Interviewer: The target is an AB hydrolase-1 domain-containing protein from Cyanophyceae.

Target sequence: MNEVVVLKSQLTNHRVDLQDCTIFYQQSRLESSSIPILFLHGWGISTEPYTEVLKLLALYHTIIAPDLPSFGRSTYSELIPDYVSYSKFLLSFLEVLDLQQFHVVGHSFGGGIAITLSTFVR

Starting minibinder sequence: MDDFERIIRKFLSGTQNFTLVREQENDDVSITVYRDGDGVVAFVRSHENPSFLTVVVFSSREELDAILAAFAKLQ

Predicted starting complex, target first:
Amino acid sequence: MNEVVVLKSQLTNHRVDLQDCTIFYQQSRLESSSIPILFLHGWGISTEPYTEVLKLLALYHTIIAPDLPSFGRSTYSELIPDYVSYSKFLLSFLEVLDLQQFHVVGHSFGGGIAITLSTFVR
Amino acid sequence: MDDFERIIRKFLSGTQNFTLVREQENDDVSITVYRDGDGVVAFVRSHENPSFLTVVVFSSREELDAILAAFAKLQ
Repeated sequence: MNEVVVLKSQLTNHRVDLQDCTIFYQQSRLESSSIPILFLHGWGISTEPYTEVLKLLALYHTIIAPDLPSFGRSTYSELIPDYVSYSKFLLSFLEVLDLQQFHVVGHSFGGGIAITLSTFVR
Repeated sequence: MDDFERIIRKFLSGTQNFTLVREQENDDVSITVYRDGDGVVAFVRSHENPSFLTVVVFSSREELDAILAAFAKLQ
């Protein structure tokens, strides 16, 4: 393994202000034409328990993994805790990051969001 | 978490023996559900953007069934 590959696959921490929230997200970058993955964690946690899965996915794709509003290192939000409300929030998040093409990987509650979000993506 | 990581590793390694459980679709998406051991995984394809693939992994059949029932009511 060379240093260039390790550095380009490393997850880094970021924050963005969106609506009344500050959203923490982890991001990796891969120098390839592969479509990025938006990763959505489950209820009651954050992206932290998924570190090994995120590192594995980052070998093949650019990864964007937010702590959802009201969870982890993101600030509290008054969003209704359902798939539609979180999916609409994530459309705004994707727009702010200028992410026009992406795959979604979701676990548990994040999976419900992923399915719902897929119906909104054009 | 062990099932989630295992299923992701299996998916990334290429074609594996997943057991088909269910196929369903609405006007917007097609959903294919597989089982692997005690875990289930659903693949979602957008009809508008067929080059996108949404991969959803759940820890139990009951959780996925509840999600799909809720999704069917959004139509």

Designer: All structures and binding changes here are computational predictions, not experimental observations.

Interviewer: The first mutant changes binder leucine 12 to valine and glutamate 48 to leucine. Leu12, in helix 1, rests on target Leu56 and Tyr60, while Glu48, in a loop, meets target Arg122. Is this an upgrade or a downgrade?

Designer: A predicted downgrade, so the starting design remains the current lead. Val12 keeps the same partners, but Leu48 leaves Arg122 and only grazes target Val121. Removing an acid beside a positive charge may be the cost, though the replacements aren't separated here.

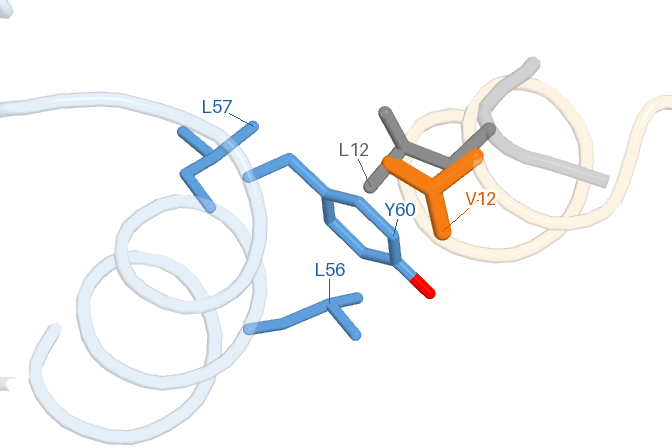
Leucine 12 to valine beside target Leu56, Leu57 and Tyr60, with the old side chain gray, the new one orange and target residues blue. These views use one predicted model apiece and draw its polar contacts as dashes; some don't hold up in repeat predictions, and the text doesn't count them.

Interviewer: Binder Arg9, in helix 1, touches target Leu56, and binder Phe71, in helix 2, covers target Ile115 and Thr119. Would arginine 9 to aspartate with phenylalanine 71 to valine be a step backward?

Designer: Yes, predicted binding worsens. Asp9 hardly reaches Leu56, and Val71 retains only Ile115. Both side chains are shorter, so they probably cover less of the target's helices.

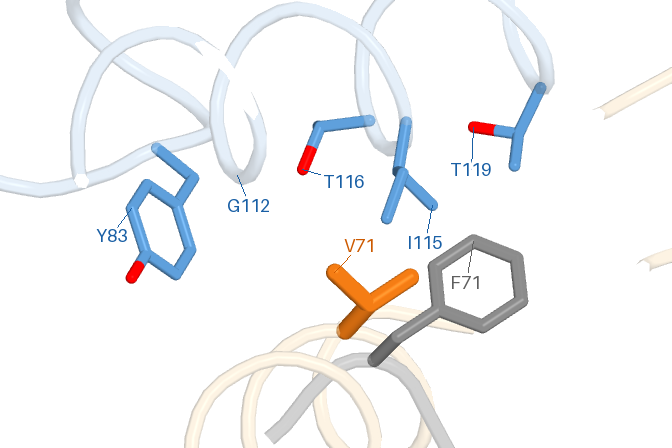
Phenylalanine 71 to valine, with target Tyr83, Ile115 and Thr119.

Interviewer: Suppose we change serine 13 to histidine in binder helix 1, where the serine has no lasting target contact. Would the binder become poorer?

Designer: No, it is predicted to be about as good as before, and the replacement isn't kept. His13 just brushes target Tyr60, apparently too lightly to matter.

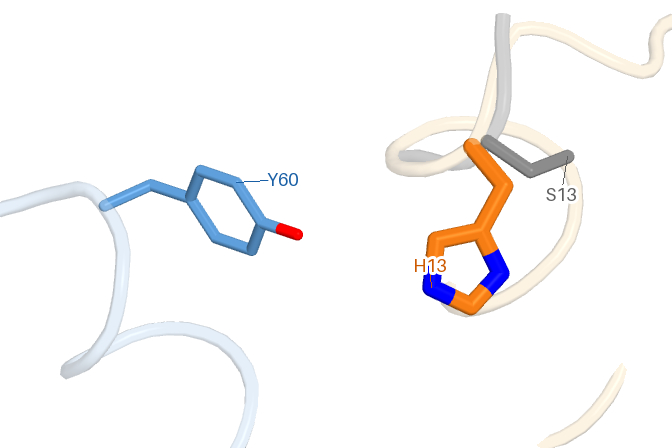
Serine 13 to histidine, with target Tyr60.

Interviewer: Binder Val29, in strand 2, lies against target Ser118 and Thr119, and binder Glu63, in helix 2, hydrogen-bonds to target Ser108. Is valine 29 to glutamate with glutamate 63 to arginine likely to hurt?

Designer: Yes, the prediction is that it hurts. Glu29 loses steady contact, and Arg63 skims Ser108 without the hydrogen bond. Binder Thr54 also loses its bond to Ser118. These losses seem to outweigh gains that include a salt bridge from binder Asp28 to target Arg122.

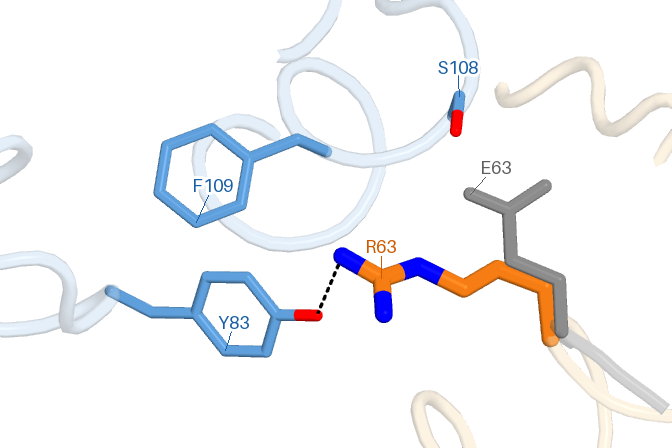
Glutamate 63 to arginine, with target Tyr83, Ser108 and Phe109.

Interviewer: Back at binder Leu12, against target Leu56 and Tyr60, is leucine 12 to tyrosine an upgrade or a downgrade?

Designer: A downgrade in modelled binding. Tyr12 keeps Tyr60, trades Leu56 for target Leu57 and hydrogen-bonds to target His61. The contacts don't explain the decline, though a bulky ring may fit this helix less comfortably.

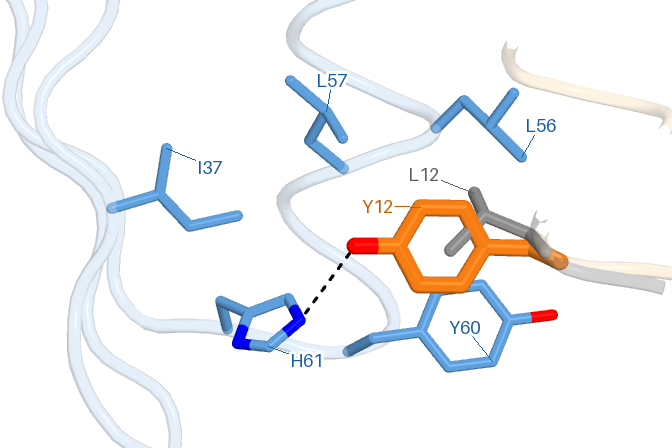
Leucine 12 to tyrosine, with target Leu56, Leu57, Tyr60 and His61.

Interviewer: Binder loop residue Phe52 touches target Gln101, Phe102 and Val121, and binder Ile67, in helix 2, touches target Tyr83 and Gly112. Would phenylalanine 52 to methionine with isoleucine 67 to glutamine be a step backward?

Designer: No, a predicted step forward, and this mutant becomes the current lead. Met52 lies among target Phe102, Ser118 and Val121. Gln67 hydrogen-bonds to Tyr83, and binder Ser51 to Gln101. Flexible methionine may settle in better than a rigid ring, but either replacement could be responsible.

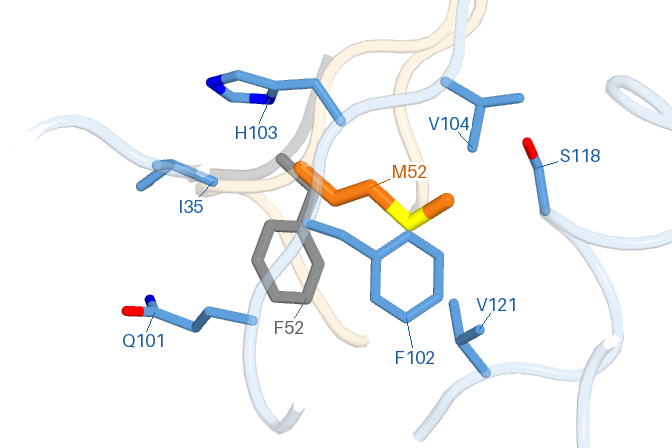
Phenylalanine 52 to methionine, with target Gln101, Phe102, Ser118 and Val121.

Interviewer: Binder Arg9 leans on target Leu56, and binder Leu68, in helix 2, grazes target Ile115. Suppose we change arginine 9 to tryptophan and leucine 68 to alanine. Is the binder poorer?

Designer: Yes, poorer in the model. Neither new residue holds a target contact, and binder Leu12 loses target Leu56 and Tyr60. Helix 2 gains some packing, but helix 1 appears to loosen, which may explain the result.

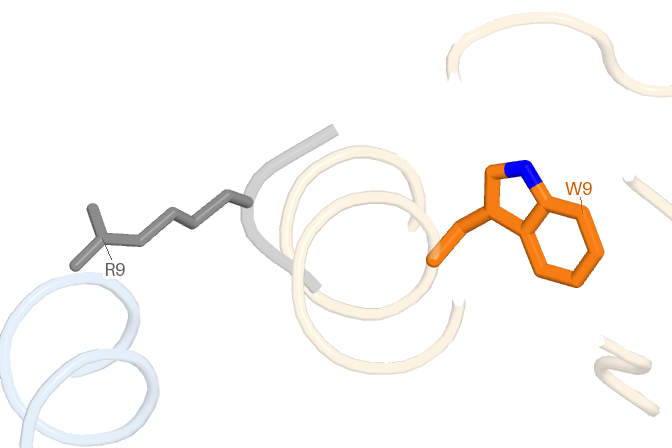
Arginine 9 to tryptophan, with the old binder overlaid on the new pose and no target residue close enough to draw.

Interviewer: Next come asparagine 49 to aspartate and glutamine 67 to alanine. Binder loop residue Asn49 brushes target Val121 and Arg122, and Gln67 has its hydrogen bond to target Tyr83. Upgrade or downgrade?

Designer: A predicted upgrade, and both replacements join the current lead. Asp49 has no stable contact, while Ala67 and now binder Ala70 sit against Tyr83. The hydrogen bond is evidently dispensable. A small side chain may let helix 2 lie closer, although the new charge at 49 could also contribute.

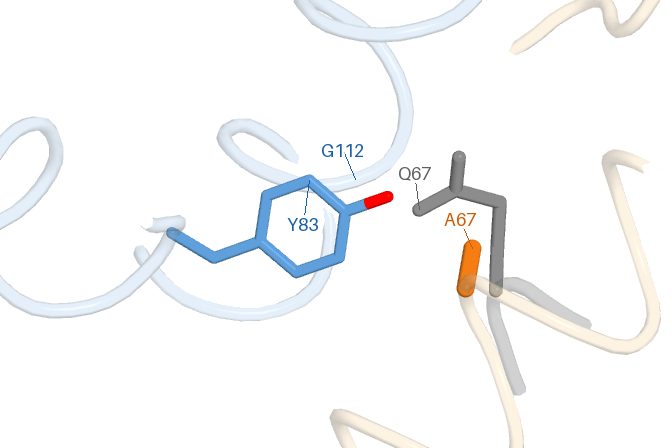
Glutamine 67 to alanine, with target Tyr83 and Gly112.

Interviewer: Binder Leu12 now touches target Leu56, Leu57 and Tyr60, and binder Ala70 meets target Tyr83. Would leucine 12 to phenylalanine with alanine 70 to glycine be a step backward?

Designer: Yes, computed binding worsens. Phe12 keeps only Leu57, and Gly70 loses Tyr83. As with tyrosine, a ring may fit poorly at 12, but glycine also removes a methyl group and tends to destabilize helices.

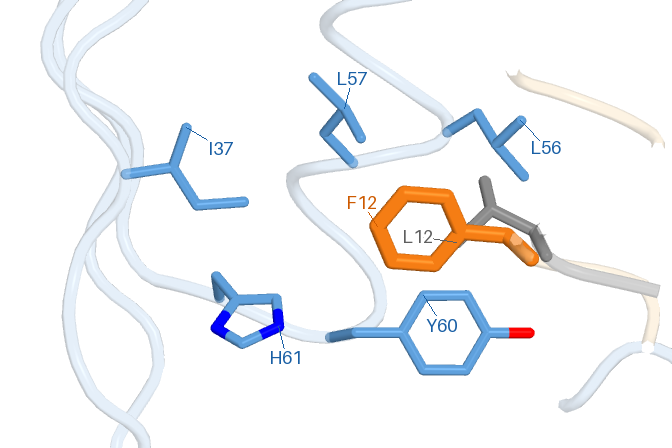
Leucine 12 to phenylalanine, with target Leu56, Leu57 and Tyr60.

Interviewer: Binder Phe4, in helix 1, nestles among target Phe39, Tyr50, Val53, Val105 and His107. Binder Val57, in strand 4, touches His107 and makes backbone hydrogen bonds with target Gly106 and Ser108. Suppose we change phenylalanine 4 to valine and valine 57 to methionine. Is the binder poorer?

Designer: Yes, it is predicted to be far poorer. Met57 preserves valine's contacts, but the pose shifts. Val4 ends up by target Ile37, His61 and His103, and helix 1 meets the target differently. That suggests the ring holds this helix in place, though the mutant doesn't isolate it.

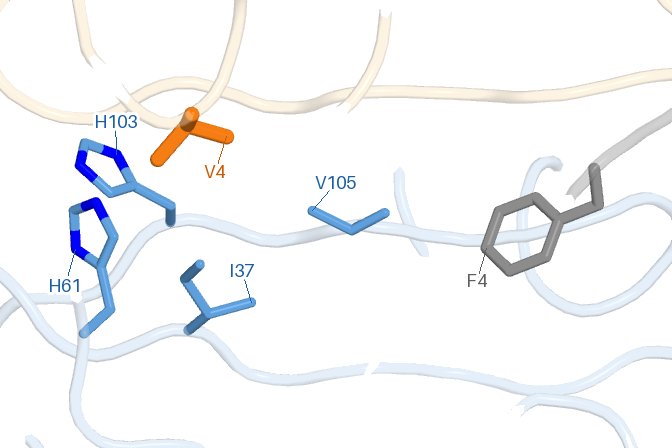
Phenylalanine 4 to valine, with the old binder overlaid on the new pose beside target Ile37, His61, His103 and Val105.

Interviewer: In binder strand 4, Val55 pairs its backbone with target Val104 and Gly106, and Val56 touches target Gly106, Gly111 and Ile115. Is valine 55 to phenylalanine with valine 56 to glutamine likely to hurt?

Designer: Yes, it is expected to hurt badly. Phe55 keeps the pairing and reaches target Val105, while Gln56 meets target Gly111, Ala114 and Ile115. Binder Thr54 loses Ala114 and its bond to target Ser118. A polar amide in this nonpolar spot is a plausible cause, as is extra bulk at 55.

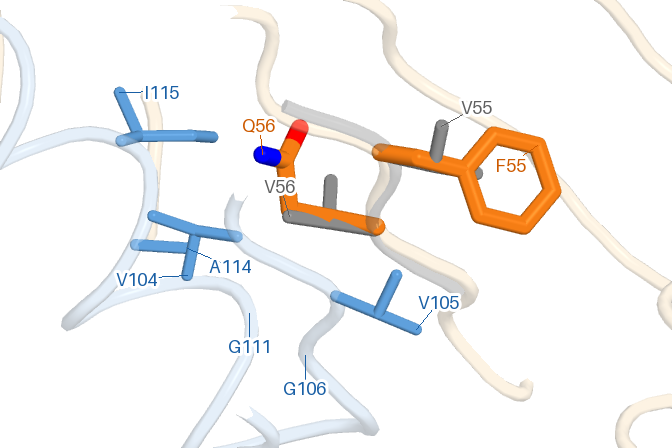
Valine 55 to phenylalanine and valine 56 to glutamine, with target Val104, Val105, Gly106, Gly111, Ala114 and Ile115.

Interviewer: Neither binder Ser13 nor binder loop residue His47 steadily touches the target. Is serine 13 to arginine with histidine 47 to lysine an upgrade or a downgrade?

Designer: Neither. The prediction is a sideways move, so the current lead stands. The new side chains don't engage the target either, which probably explains it, although some contacts with target Ser118 and Thr119 lapse elsewhere.

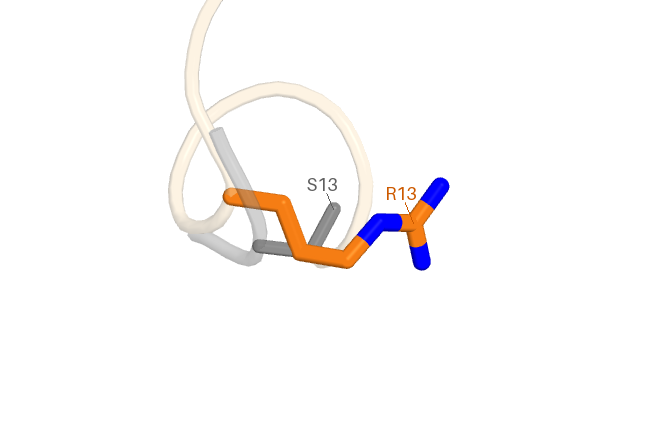
Serine 13 to arginine, with no target residue near enough to draw.

Interviewer: Would valine 56 to asparagine alone be a step backward, where the binder's valine faces target Gly106, Gly111 and Ile115?

Designer: Yes, predicted binding worsens sharply. Asn56 retains only Gly111, and binder Thr54 again loses target Ala114 and its bond to target Ser118. Asparagine is close to valine in size, so the likely problem is burying an amide without hydrogen-bond partners.

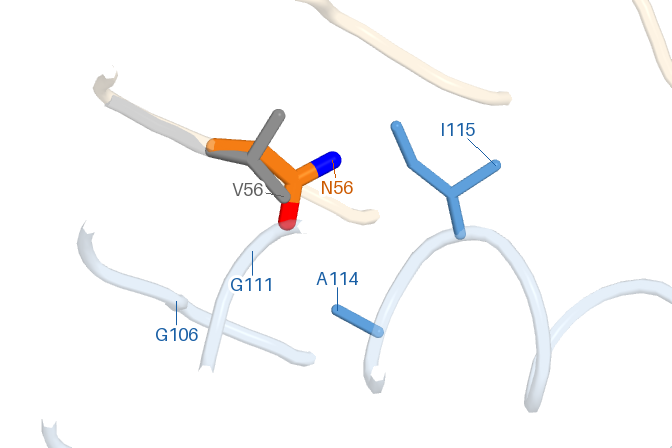
Valine 56 to asparagine, with target Gly106, Gly111, Ala114 and Ile115.

Interviewer: Binder loop residue Asp28 rests on target Thr119. Suppose we change aspartate 28 to lysine. Would the binder become poorer?

Designer: No, it is predicted to be better, and Lys28 joins the current lead. It still rests on Thr119, so the contacts don't explain the gain. A longer-range effect of reversing the charge is possible.

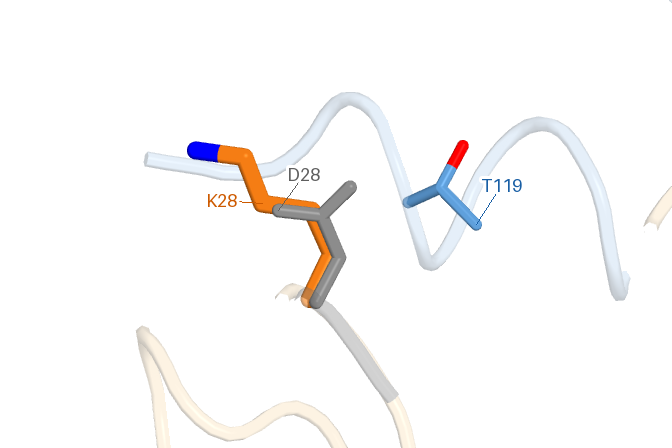
Aspartate 28 to lysine, with target Thr119.

Interviewer: Binder Glu5, in helix 1, touches target Val53, and binder loop residue Ser51 hydrogen-bonds to target Gln101. Is glutamate 5 to lysine with serine 51 to glycine likely to hurt?

Designer: No, the modelled interaction stays about the same, and neither is kept. Lys5 holds Val53 and adds a salt bridge to target Glu52. Gly51 loses the hydrogen bond and only skims target His103. Gain and loss may cancel, or both may be minor.

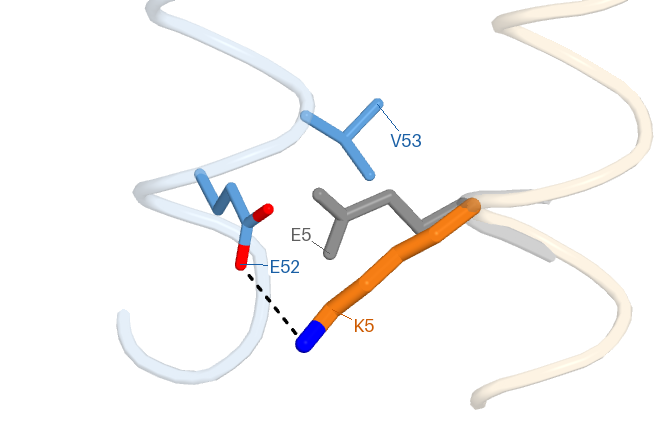
Glutamate 5 to lysine, with target Glu52 and Val53.

Interviewer: In the current lead, Val56 touches target Gly111. Is valine 56 to alanine an upgrade or a downgrade?

Designer: Neither, by prediction, so valine stays. Ala56 touches target Gly111 and Ile115, and binder Phe58 picks up target Gly112. Set beside asparagine and glutamine, this suggests that being compact and nonpolar matters more than valine's exact shape.

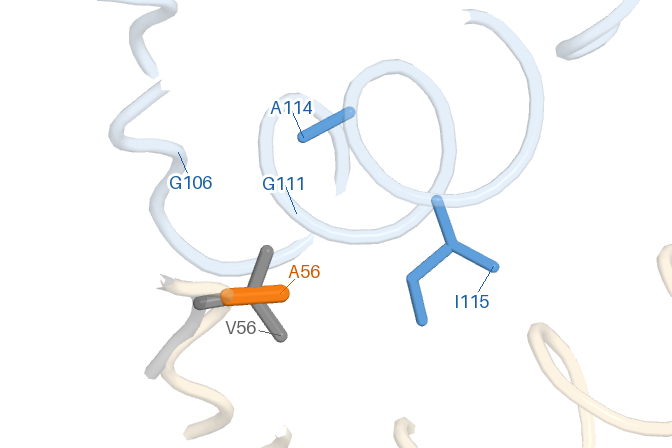
Valine 56 to alanine, with target Gly106, Gly111, Ala114 and Ile115.

Interviewer: Binder Leu12 lies against target Leu56, Leu57 and Tyr60, while binder Glu62, in helix 2, has no regular target partner. Is leucine 12 to valine with glutamate 62 to arginine an upgrade or a downgrade?

Designer: A sideways move in computed binding, leaving the current lead unchanged. Val12 keeps Leu56 and Tyr60, and Arg62 finds no partner. Valine seems tolerable, which points toward the Glu48 replacement as the first mutant's problem, though the backgrounds differ.

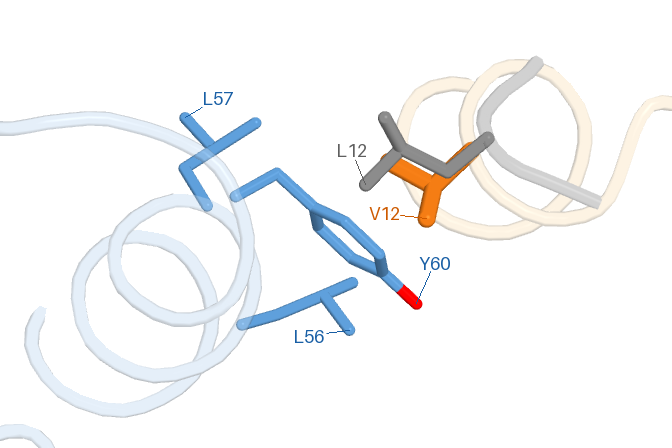
Leucine 12 to valine, with target Leu56, Leu57 and Tyr60.

Interviewer: Would phenylalanine 4 to serine be a step backward? The binder's ring sits among target Phe39, Tyr50, Val53, Val105 and His107.

Designer: Yes, predicted binding becomes far worse. Ser4 makes no lasting target contact, and binder Leu74 loses target Thr119. A small polar side chain presumably cannot fill this largely hydrophobic pocket, and here the effect traces to position 4 alone.

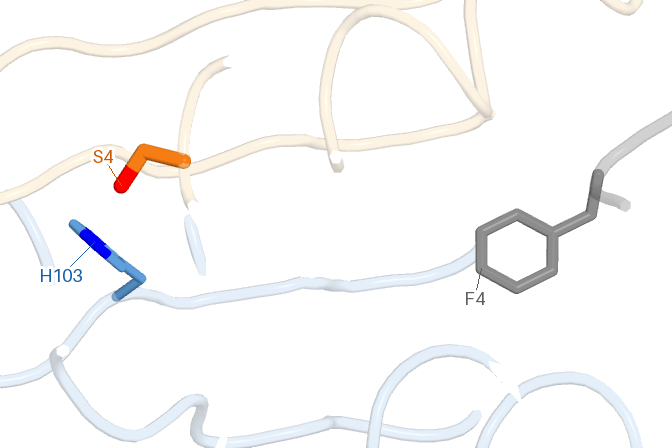
Phenylalanine 4 to serine, with the old binder overlaid on the new pose beside target His103.

Interviewer: Which design is best overall?

Designer: The one carrying aspartate 28 to lysine, asparagine 49 to aspartate, phenylalanine 52 to methionine and isoleucine 67 to alanine. It is predicted to bind far better than the start, with a confidently modelled interface.

Final sequence: MDDFERIIRKFLSGTQNFTLVREQENDKVSITVYRDGDGVVAFVRSHEDPSMLTVVVFSSREELDAALAAFAKLQ

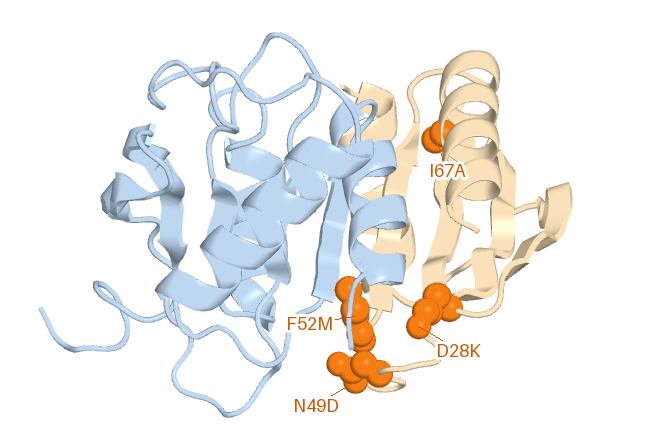
The final complex, with the target pale blue, the binder pale orange and side chains that differ from the start as orange spheres.

Interviewer: What does this target want from a binder?

Designer: The predictions favor a strand, binder residues 53 to 57, that hydrogen-bonds along target His103 to Ser108, supported by helices packing against the target. The clearest side-chain preferences are a large hydrophobic group like phenylalanine at binder position 4, in the pocket by target Phe39 and Tyr50, and valine or alanine at binder position 56, facing target Gly111. At binder position 12 they favor leucine, with valine apparently tolerated, and at 28 lysine over aspartate.

Paired replacements give less certain support for binder Met52 by target Phe102, binder Ala67 and Ala70 against target Tyr83, and binder Val29 and Phe71 on the target helix bearing Thr119. The same goes for having Arg9, Glu48, Asp49 and Glu63 in the binder.

The predictions disfavor small residues at binder position 4, polar amides at 56 and aromatic rings at 12. They also argue against giving up nonpolar packing just to gain a hydrogen bond or salt bridge.